Engineer: The target is a zinc finger protein from Thermoproteus: MIVFQTDFKCPRCGRLLTFVEDDSAIWLGCDHCLRYVKIDRRGVRRYWNYVQHRVLWRDLLRDLYESFELAVVS

The starting binder is an antibody Fv: VH: QVQLVESGAEVKKPGSSVKVSCKASGGSLSSPITSWVRQAPGQGPEWMGGINELVDLTKYAPKFQGRVTITADDFAGTVYMELSSLRSEDTAMYYCAKMRLLGNTLVLAVWGKGTTVTVSS VL: QSVLTQPPSVSAAPGQKVTISCSGSSSDIEKAYISWYQQLPGTAPKLLIYDNSERPSGIPDRFSGSKSGTSATLGITGLQTGDEADYYCGTADTSNKLIWVFGGGTKLTVL

Modelled complex:
Amino acid sequence: MIVFQTDFKCPRCGRLLTFVEDDSAIWLGCDHCLRYVKIDRRGVRRYWNYVQHRVLWRDLLRDLYESFELAVVS
Amino acid sequence: QVQLVESGAEVKKPGSSVKVSCKASGGSLSSPITSWVRQAPGQGPEWMGGINELVDLTKYAPKFQGRVTITADDFAGTVYMELSSLRSEDTAMYYCAKMRLLGNTLVLAVWGKGTTVTVSS
Amino acid sequence: QSVLTQPPSVSAAPGQKVTISCSGSSSDIEKAYISWYQQLPGTAPKLLIYDNSERPSGIPDRFSGSKSGTSATLGITGLQTGDEADYYCGTADTSNKLIWVFGGGTKLTVL
Repeated sequence: MIVFQTDFKCPRCGRLLTFVEDDSAIWLGCDHCLRYVKIDRRGVRRYWNYVQHRVLWRDLLRDLYESFELAVVS
Repeated sequence: QVQLVESGAEVKKPGSSVKVSCKASGGSLSSPITSWVRQAPGQGPEWMGGINELVDLTKYAPKFQGRVTITADDFAGTVYMELSSLRSEDTAMYYCAKMRLLGNTLVLAVWGKGTTVTVSS
Repeated sequence: QSVLTQPPSVSAAPGQKVTISCSGSSSDIEKAYISWYQQLPGTAPKLLIYDNSERPSGIPDRFSGSKSGTSATLGITGLQTGDEADYYCGTADTSNKLIWVFGGGTKLTVL
């Protein structure tokens, strides 16, 4: 389980968003507002770089942040 | 560097369906967020709907709800829009566009060249 | 879905200033982040202004945007013949930003 604070700000409260990764899922969200976007860990495959042989985590995080803006209001 | 190309122009009969593809090329990572926009001759653009492939979210404009279906394949370089029960009023230029967050706003940052769908009797 | 209303046309001489309005049919434009798009003849639209007043890289500062109440405004100063185009305002829904709407458009003529 990996947990760290990102440099993306929550659009509602301004606090920094938290990234969480475990064996099955990845989340990005606001611990204060209790709103998260979640994807299946298999979605990481979209961000595999075949030249550098690594996951482009920065691109994944940016795309999750954009999805946070779309998906967190329910 | 990402370029969007819609499938070729189509001529359709009233009552039929059309399925337009949108393919991203030139880069390995286009935005997972795609909008479909149409523009009838001499008219402004109309947002038809959009898809976020990363979180499996799809939304449609109320005007097109029930007639439009937007799908994607394999973390897609390709997104599809299908419009059913075609009428002459559906004759328009159809665009796909990739969305990006700029500041506090998602915008339609990269547009395809567009493709014409003509509905004639 | 919100309706954004724009004047159908505006015109001004080269070197002059023009403004193009975008108003909502409801009160919800007040909280929206308005974008403006320029569509040159025979081309797809291009982003001109975002977040009501911000310019993307490459857009000259003679293009400006503002918002007050239920109306947003695109301003163009130092008009050039190359500015003849259709201009559209647009916004995302405040609760789900995937949902989008455009204004009907304004044709700018530079005489």

Where do they meet?

Analyst: Mainly along the target helix bearing Asp63, Glu66, Ser67, Glu69 and Leu70, with Ile39, Arg46 and Tyr47 nearby. HC and LC mark the binder's heavy and light chains, each numbered sequentially; unmarked residues are the target's. All structures and outcomes here are computed predictions, not measurements.

Engineer: What comes of HC Ser31 to Asp, Arg100 to Met and Leu101 to Val?

Analyst: That candidate is far inferior to the start by the score. HC Arg100's salt bridges to Asp63 and Glu66 vanish, as does HC Leu101's packing on Tyr65, Glu66 and Glu69. The antibody sits differently, with HC Val101 just grazing His53. No single substitution can be blamed.

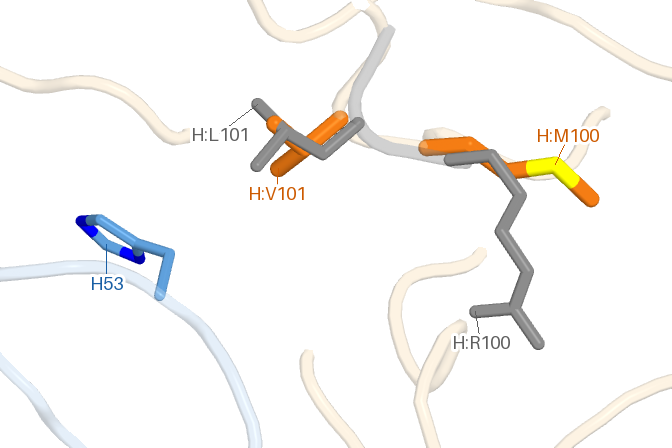
HC Leu101 to Val and Arg100 to Met near His53, with the old binder laid onto the new pose, old side chains gray, new ones orange and target residues blue. Only one of the repeated predictions is pictured each time, with dashes for its possible hydrogen bonds; the text follows the consensus of the predictions, so the two can differ.

Engineer: And alanine for both HC Asn52 and Leu101?

Analyst: Inferior. HC Ala52 touches Ser67 but lacks the amide that hydrogen-bonded to it. HC Ala101 keeps its backbone bond to Glu66 but no longer reaches Glu69. The pose shifts, and LC Lys97 loses its salt bridge to Glu69.

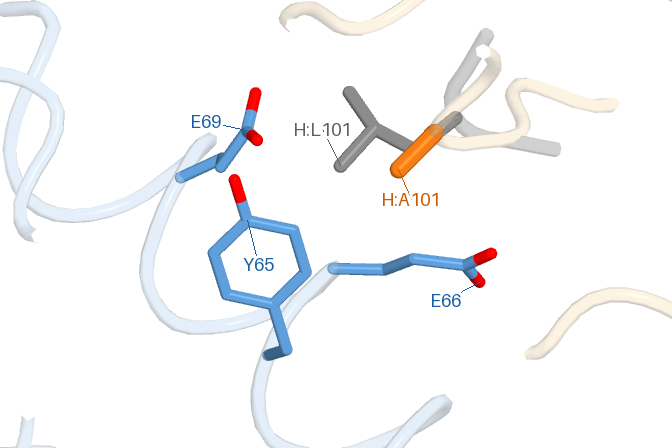
HC Leu101 to Ala beside Tyr65, Glu66 and Glu69.

Engineer: What about LC Lys97 to His with Leu98 to Val?

Analyst: The score puts it below the start. Histidine, shorter and mostly neutral, trades the Glu69 salt bridge for contact with Leu70, while valine hardly reaches Leu70, which the leucine covered. Either loss could matter.

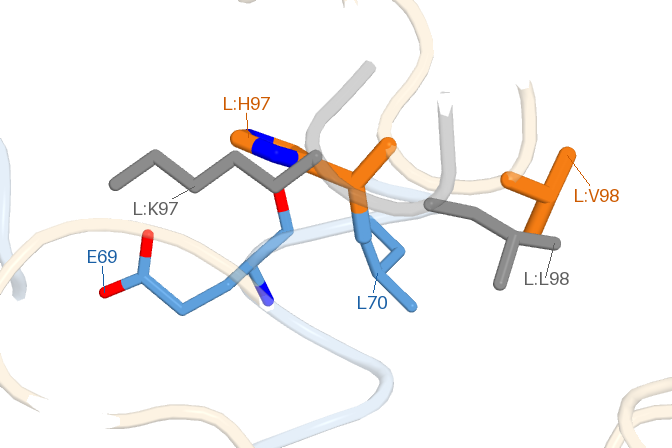
LC Lys97 to His and Leu98 to Val with Glu69 and Leu70.

Engineer: HC Ser30 to Glu, Met99 to Glu and Leu106 to Phe?

Analyst: Far inferior, with no reliable pose to inspect. Originally HC Ser30's backbone bonds to Arg46, HC Met99 brushes Glu66 and HC Leu106 rests on Leu70. Added negative charge near Glu66 might be repelled, but that is inference.

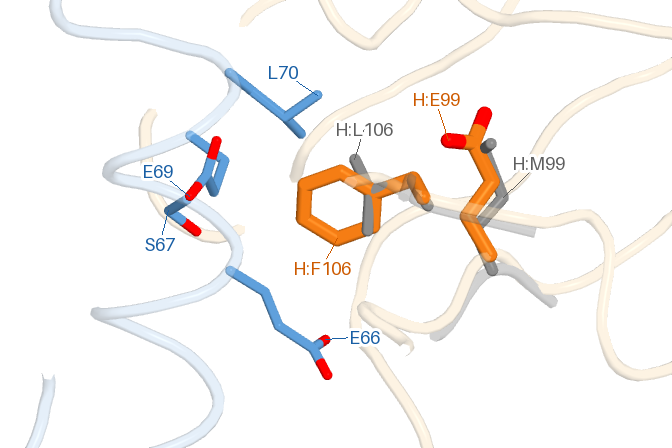
HC Leu106 to Phe and Met99 to Glu, laid onto the earlier pose near Glu66, Glu69 and Leu70.

Engineer: How does HC Glu53 to Ser fare alone?

Analyst: About level, so the start stays. The salt bridge to Arg46 goes, but HC Asp74 forms one instead, which may compensate.

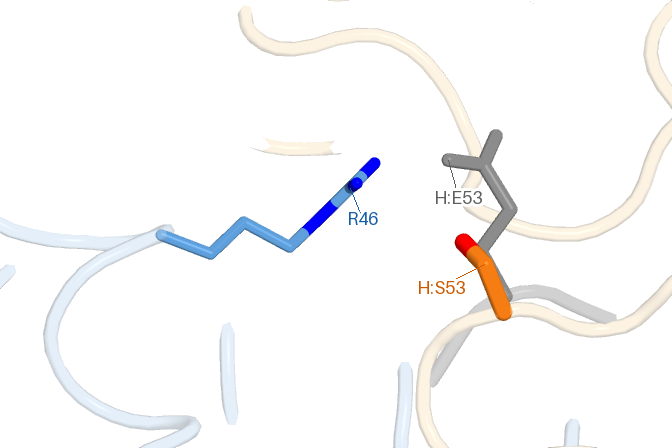
HC Glu53 to Ser next to Arg46.

Engineer: And HC Leu54 to Phe?

Analyst: By the score it is far inferior. The leucine nestles against Ile39, Asp63 and Leu64, whereas phenylalanine leaves the binder's placement uncertain. The rigid ring may fit poorly among these neighbours; hydrophobicity alone evidently isn't enough.

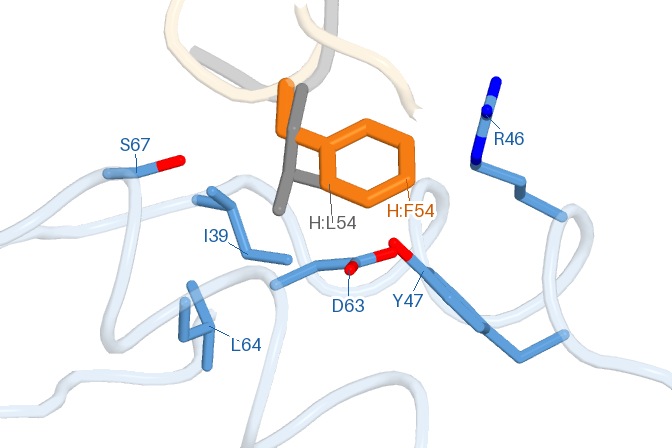
HC Leu54 to Phe, laid onto the earlier pose among Ile39, Tyr47, Asp63 and Leu64.

Engineer: What does HC Ile33 to Phe do?

Analyst: It yields an inferior candidate. The ring adds Glu66 and Ser67 to the isoleucine's contact with Leu70, but two salt bridges disappear: HC Arg100 to Glu66 and LC Lys97 to Glu69. The extra bulk seems to disturb neighbouring charge pairs.

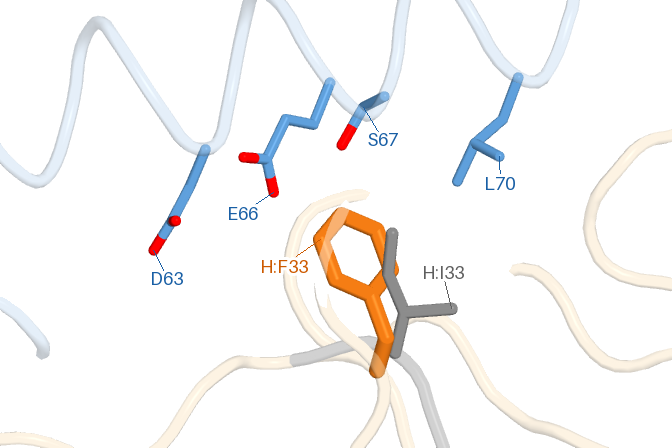
HC Ile33 to Phe against Glu66, Ser67 and Leu70.

Engineer: Take HC Ile33 to Thr, HC Arg100 to Gln and LC Leu98 to Asp.

Analyst: The result is far inferior, and no dependable pose emerges. Two hydrophobic partners of Leu70 become polar, and the charge pairing with Asp63 and Glu66 is removed. Any of these could contribute.

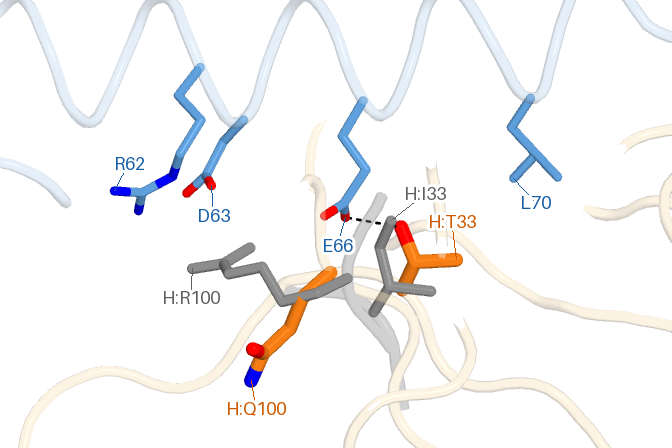
HC Arg100 to Gln and Ile33 to Thr with Asp63, Glu66 and Leu70.

Engineer: HC Ser31 to Val, Leu54 to Gln and Leu101 to Lys?

Analyst: Far inferior as well, without a trustworthy pose. HC Ser31 only skims the target, but both leucines pack against it. Exchanging them for flexible polar side chains plausibly sacrifices that fit.

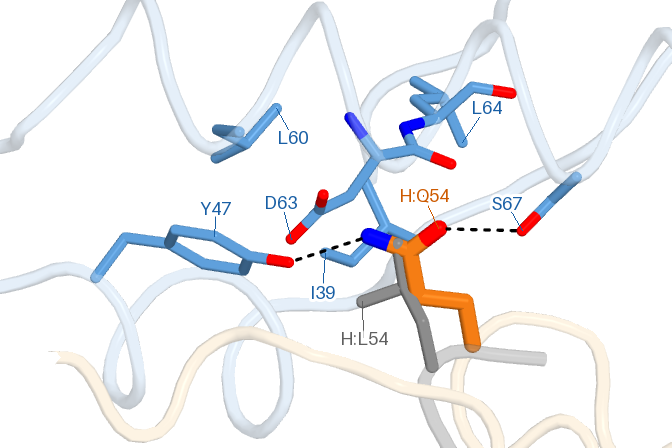
HC Leu54 to Gln near Ile39, Asp63 and Leu64.

Engineer: What about HC Asn52 to Gln with Leu101 to Ile?

Analyst: This pair ranks far below the start, and the pose is unresolved. Glutamine lengthens the side chain that bonded to Ser67, and isoleucine branches nearer the backbone that bonded to Glu66. Similar chemistry need not mean similar fit, though the cause stays open.

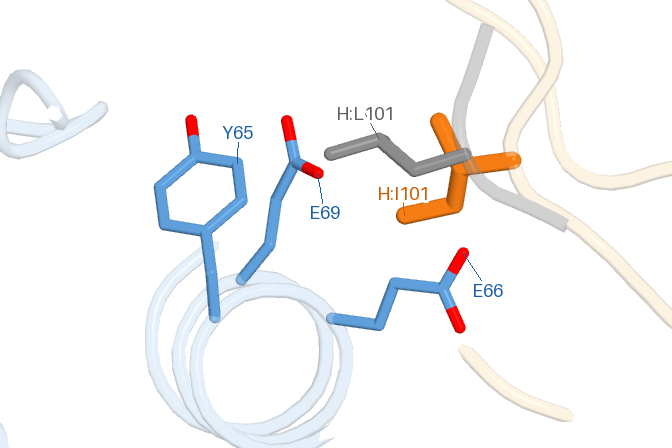
HC Leu101 to Ile beside Tyr65, Glu66 and Glu69.

Engineer: And HC Leu106 to Phe by itself?

Analyst: Superior by the score, making it the best design so far. Leucine met only Leu70; the ring also lies against Glu66 and Glu69, probably covering the helix better. That suggests the earlier triple suffered from its added glutamates.

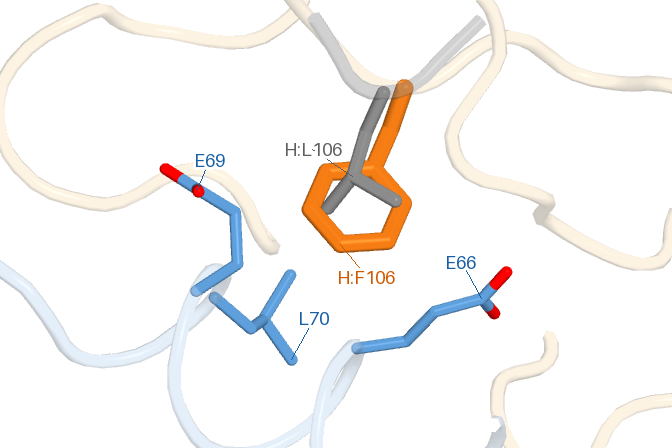
HC Leu106 to Phe with Glu66, Glu69 and Leu70.

Engineer: On that design, HC Ser31 to Glu and LC Leu98 to Val?

Analyst: Far inferior, with no settled pose. HC Ser31 lightly touches Arg46, but a glutamate there would also lie near acidic Asp63. LC Val98 may again fall short of Leu70. The two effects can't be separated.

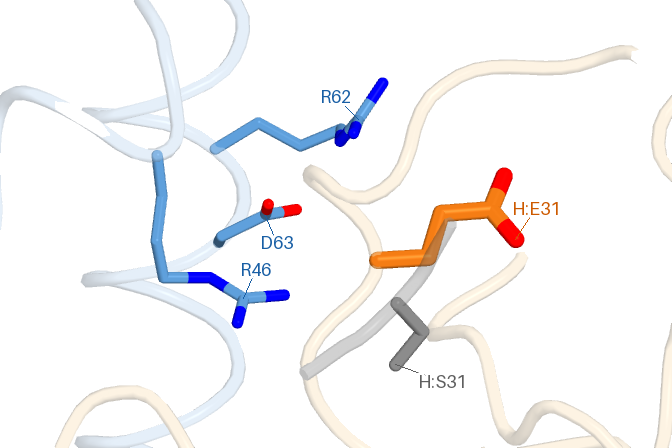
HC Ser31 to Glu near Arg46, Arg62 and Asp63.

Engineer: How about HC Leu54 to Tyr with Val55 to Ala?

Analyst: The score finds it superior, and both are carried forward with HC Phe106. Tyrosine retains packing on Ile39, Asp63 and Leu64, hydrogen-bonds to Arg46 and Tyr47, and pairs backbone to backbone with Lys38. HC position 55 makes only glancing contact before and after, and LC Lys97 loses its Glu69 bridge. Unlike phenylalanine, tyrosine offers a hydroxyl to the polar neighbours, but the smaller alanine may also make room, so they share the credit.

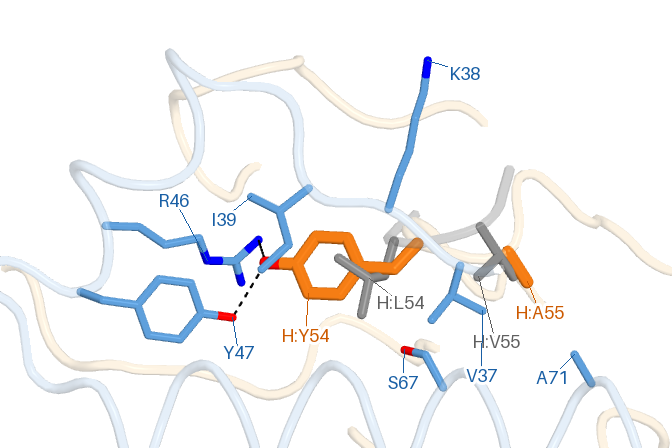
HC Leu54 to Tyr and Val55 to Ala near Lys38, Ile39, Arg46 and Tyr47, with the old binder laid onto the new pose.

Engineer: Then HC Ala55 to Val, Arg100 to Lys and Phe106 to Tyr?

Analyst: Far inferior to the best design so far, and no pose is credible. Lysine keeps the charge but lacks arginine's broad head for bridging Asp63 and Glu66. Valine might crowd HC Tyr54, and the new tyrosine brings a hydroxyl toward the helix. Which matters is unclear.

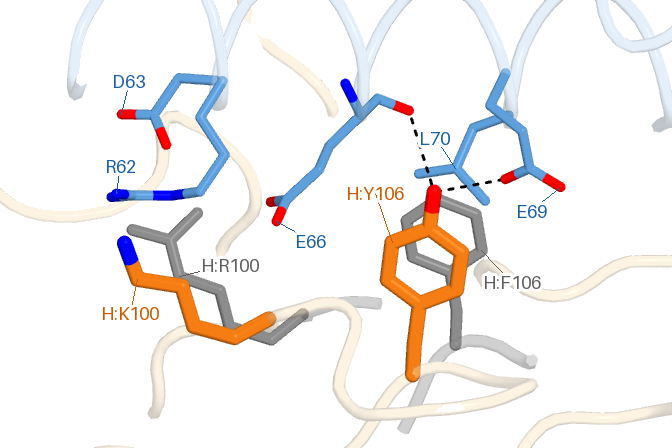
HC Phe106 to Tyr and Arg100 to Lys with Asp63, Glu66, Glu69 and Leu70.

Engineer: What happens with HC Leu101 to Pro?

Analyst: It comes out inferior. Proline still touches Glu66 but loses the Glu69 packing and the backbone bond to Glu66, as might be expected of a compact residue lacking an amide hydrogen. HC Ser30's bond to Arg46 also goes.

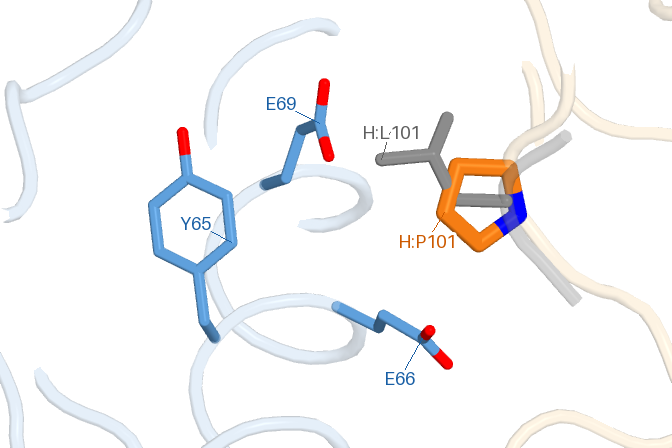
HC Leu101 to Pro beside Tyr65, Glu66 and Glu69.

Engineer: And HC Asn52 to Ala, Glu53 to Lys and Phe106 to Tyr?

Analyst: Superior by the score, so all three are kept. HC Tyr106 packs on Glu69 and Leu70 and adds hydrogen bonds to Glu69 and the backbone of Glu66 and Leu70. LC Lys97 regains its bridge to Glu69. Meanwhile HC Ala52 gives up the Ser67 bonds, and HC Lys53 drops the Arg46 bridge without finding a steady partner. The tyrosine's bonds plausibly outweigh those losses, but no candidate isolates it.

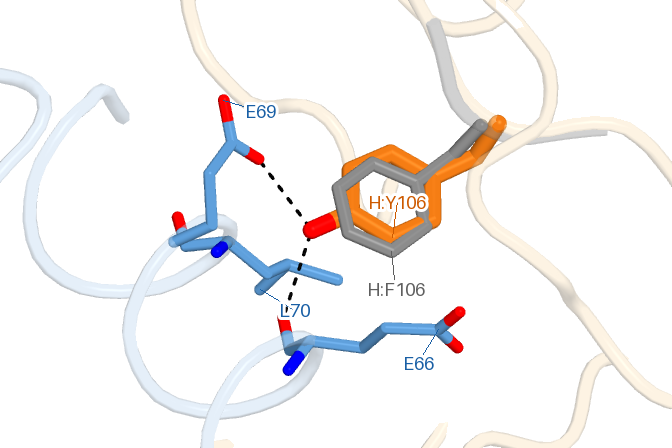
HC Phe106 to Tyr with Glu66, Glu69 and Leu70.

Engineer: Which design is best overall?

Analyst: That one, with HC Ala52, Lys53, Tyr54, Ala55 and Tyr106. It is far superior to the start by the score, with a confidently predicted interface: VH: QVQLVESGAEVKKPGSSVKVSCKASGGSLSSPITSWVRQAPGQGPEWMGGIAKYADLTKYAPKFQGRVTITADDFAGTVYMELSSLRSEDTAMYYCAKMRLLGNTYVLAVWGKGTTVTVSS VL: QSVLTQPPSVSAAPGQKVTISCSGSSSDIEKAYISWYQQLPGTAPKLLIYDNSERPSGIPDRFSGSKSGTSATLGITGLQTGDEADYYCGTADTSNKLIWVFGGGTKLTVL

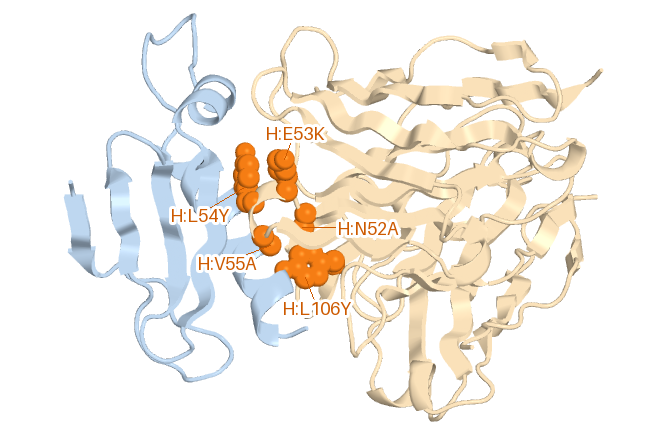
The whole final complex, target pale blue and binder pale orange, with side chains that differ from the start as orange spheres.

Engineer: So what does this target want from a binder?

Analyst: The predictions favor rings that both pack and hydrogen-bond: tyrosine at HC 54, against Lys38, Ile39, Arg46 and Tyr47 with a small neighbour at HC 55, and tyrosine at HC 106, against Glu69 and Leu70, where phenylalanine also improves on leucine.

Along the helix, they favor positive charges facing the acids: HC Arg100 for Asp63 and Glu66, and LC Lys97 for Glu69. HC Ile33 and LC Leu98 supply aliphatic cover for Leu70, and HC Leu101 for Glu66 and Glu69. The original polar contacts at HC 52 and 53 appear dispensable.

They disfavor phenylalanine at HC 33, phenylalanine at HC 54 beside HC Val55, and proline at HC 101. Replacing HC Arg100, shortening LC Leu98 or adding acids at HC 30, 31 or 99 also looks risky, though that evidence comes only from combined substitutions.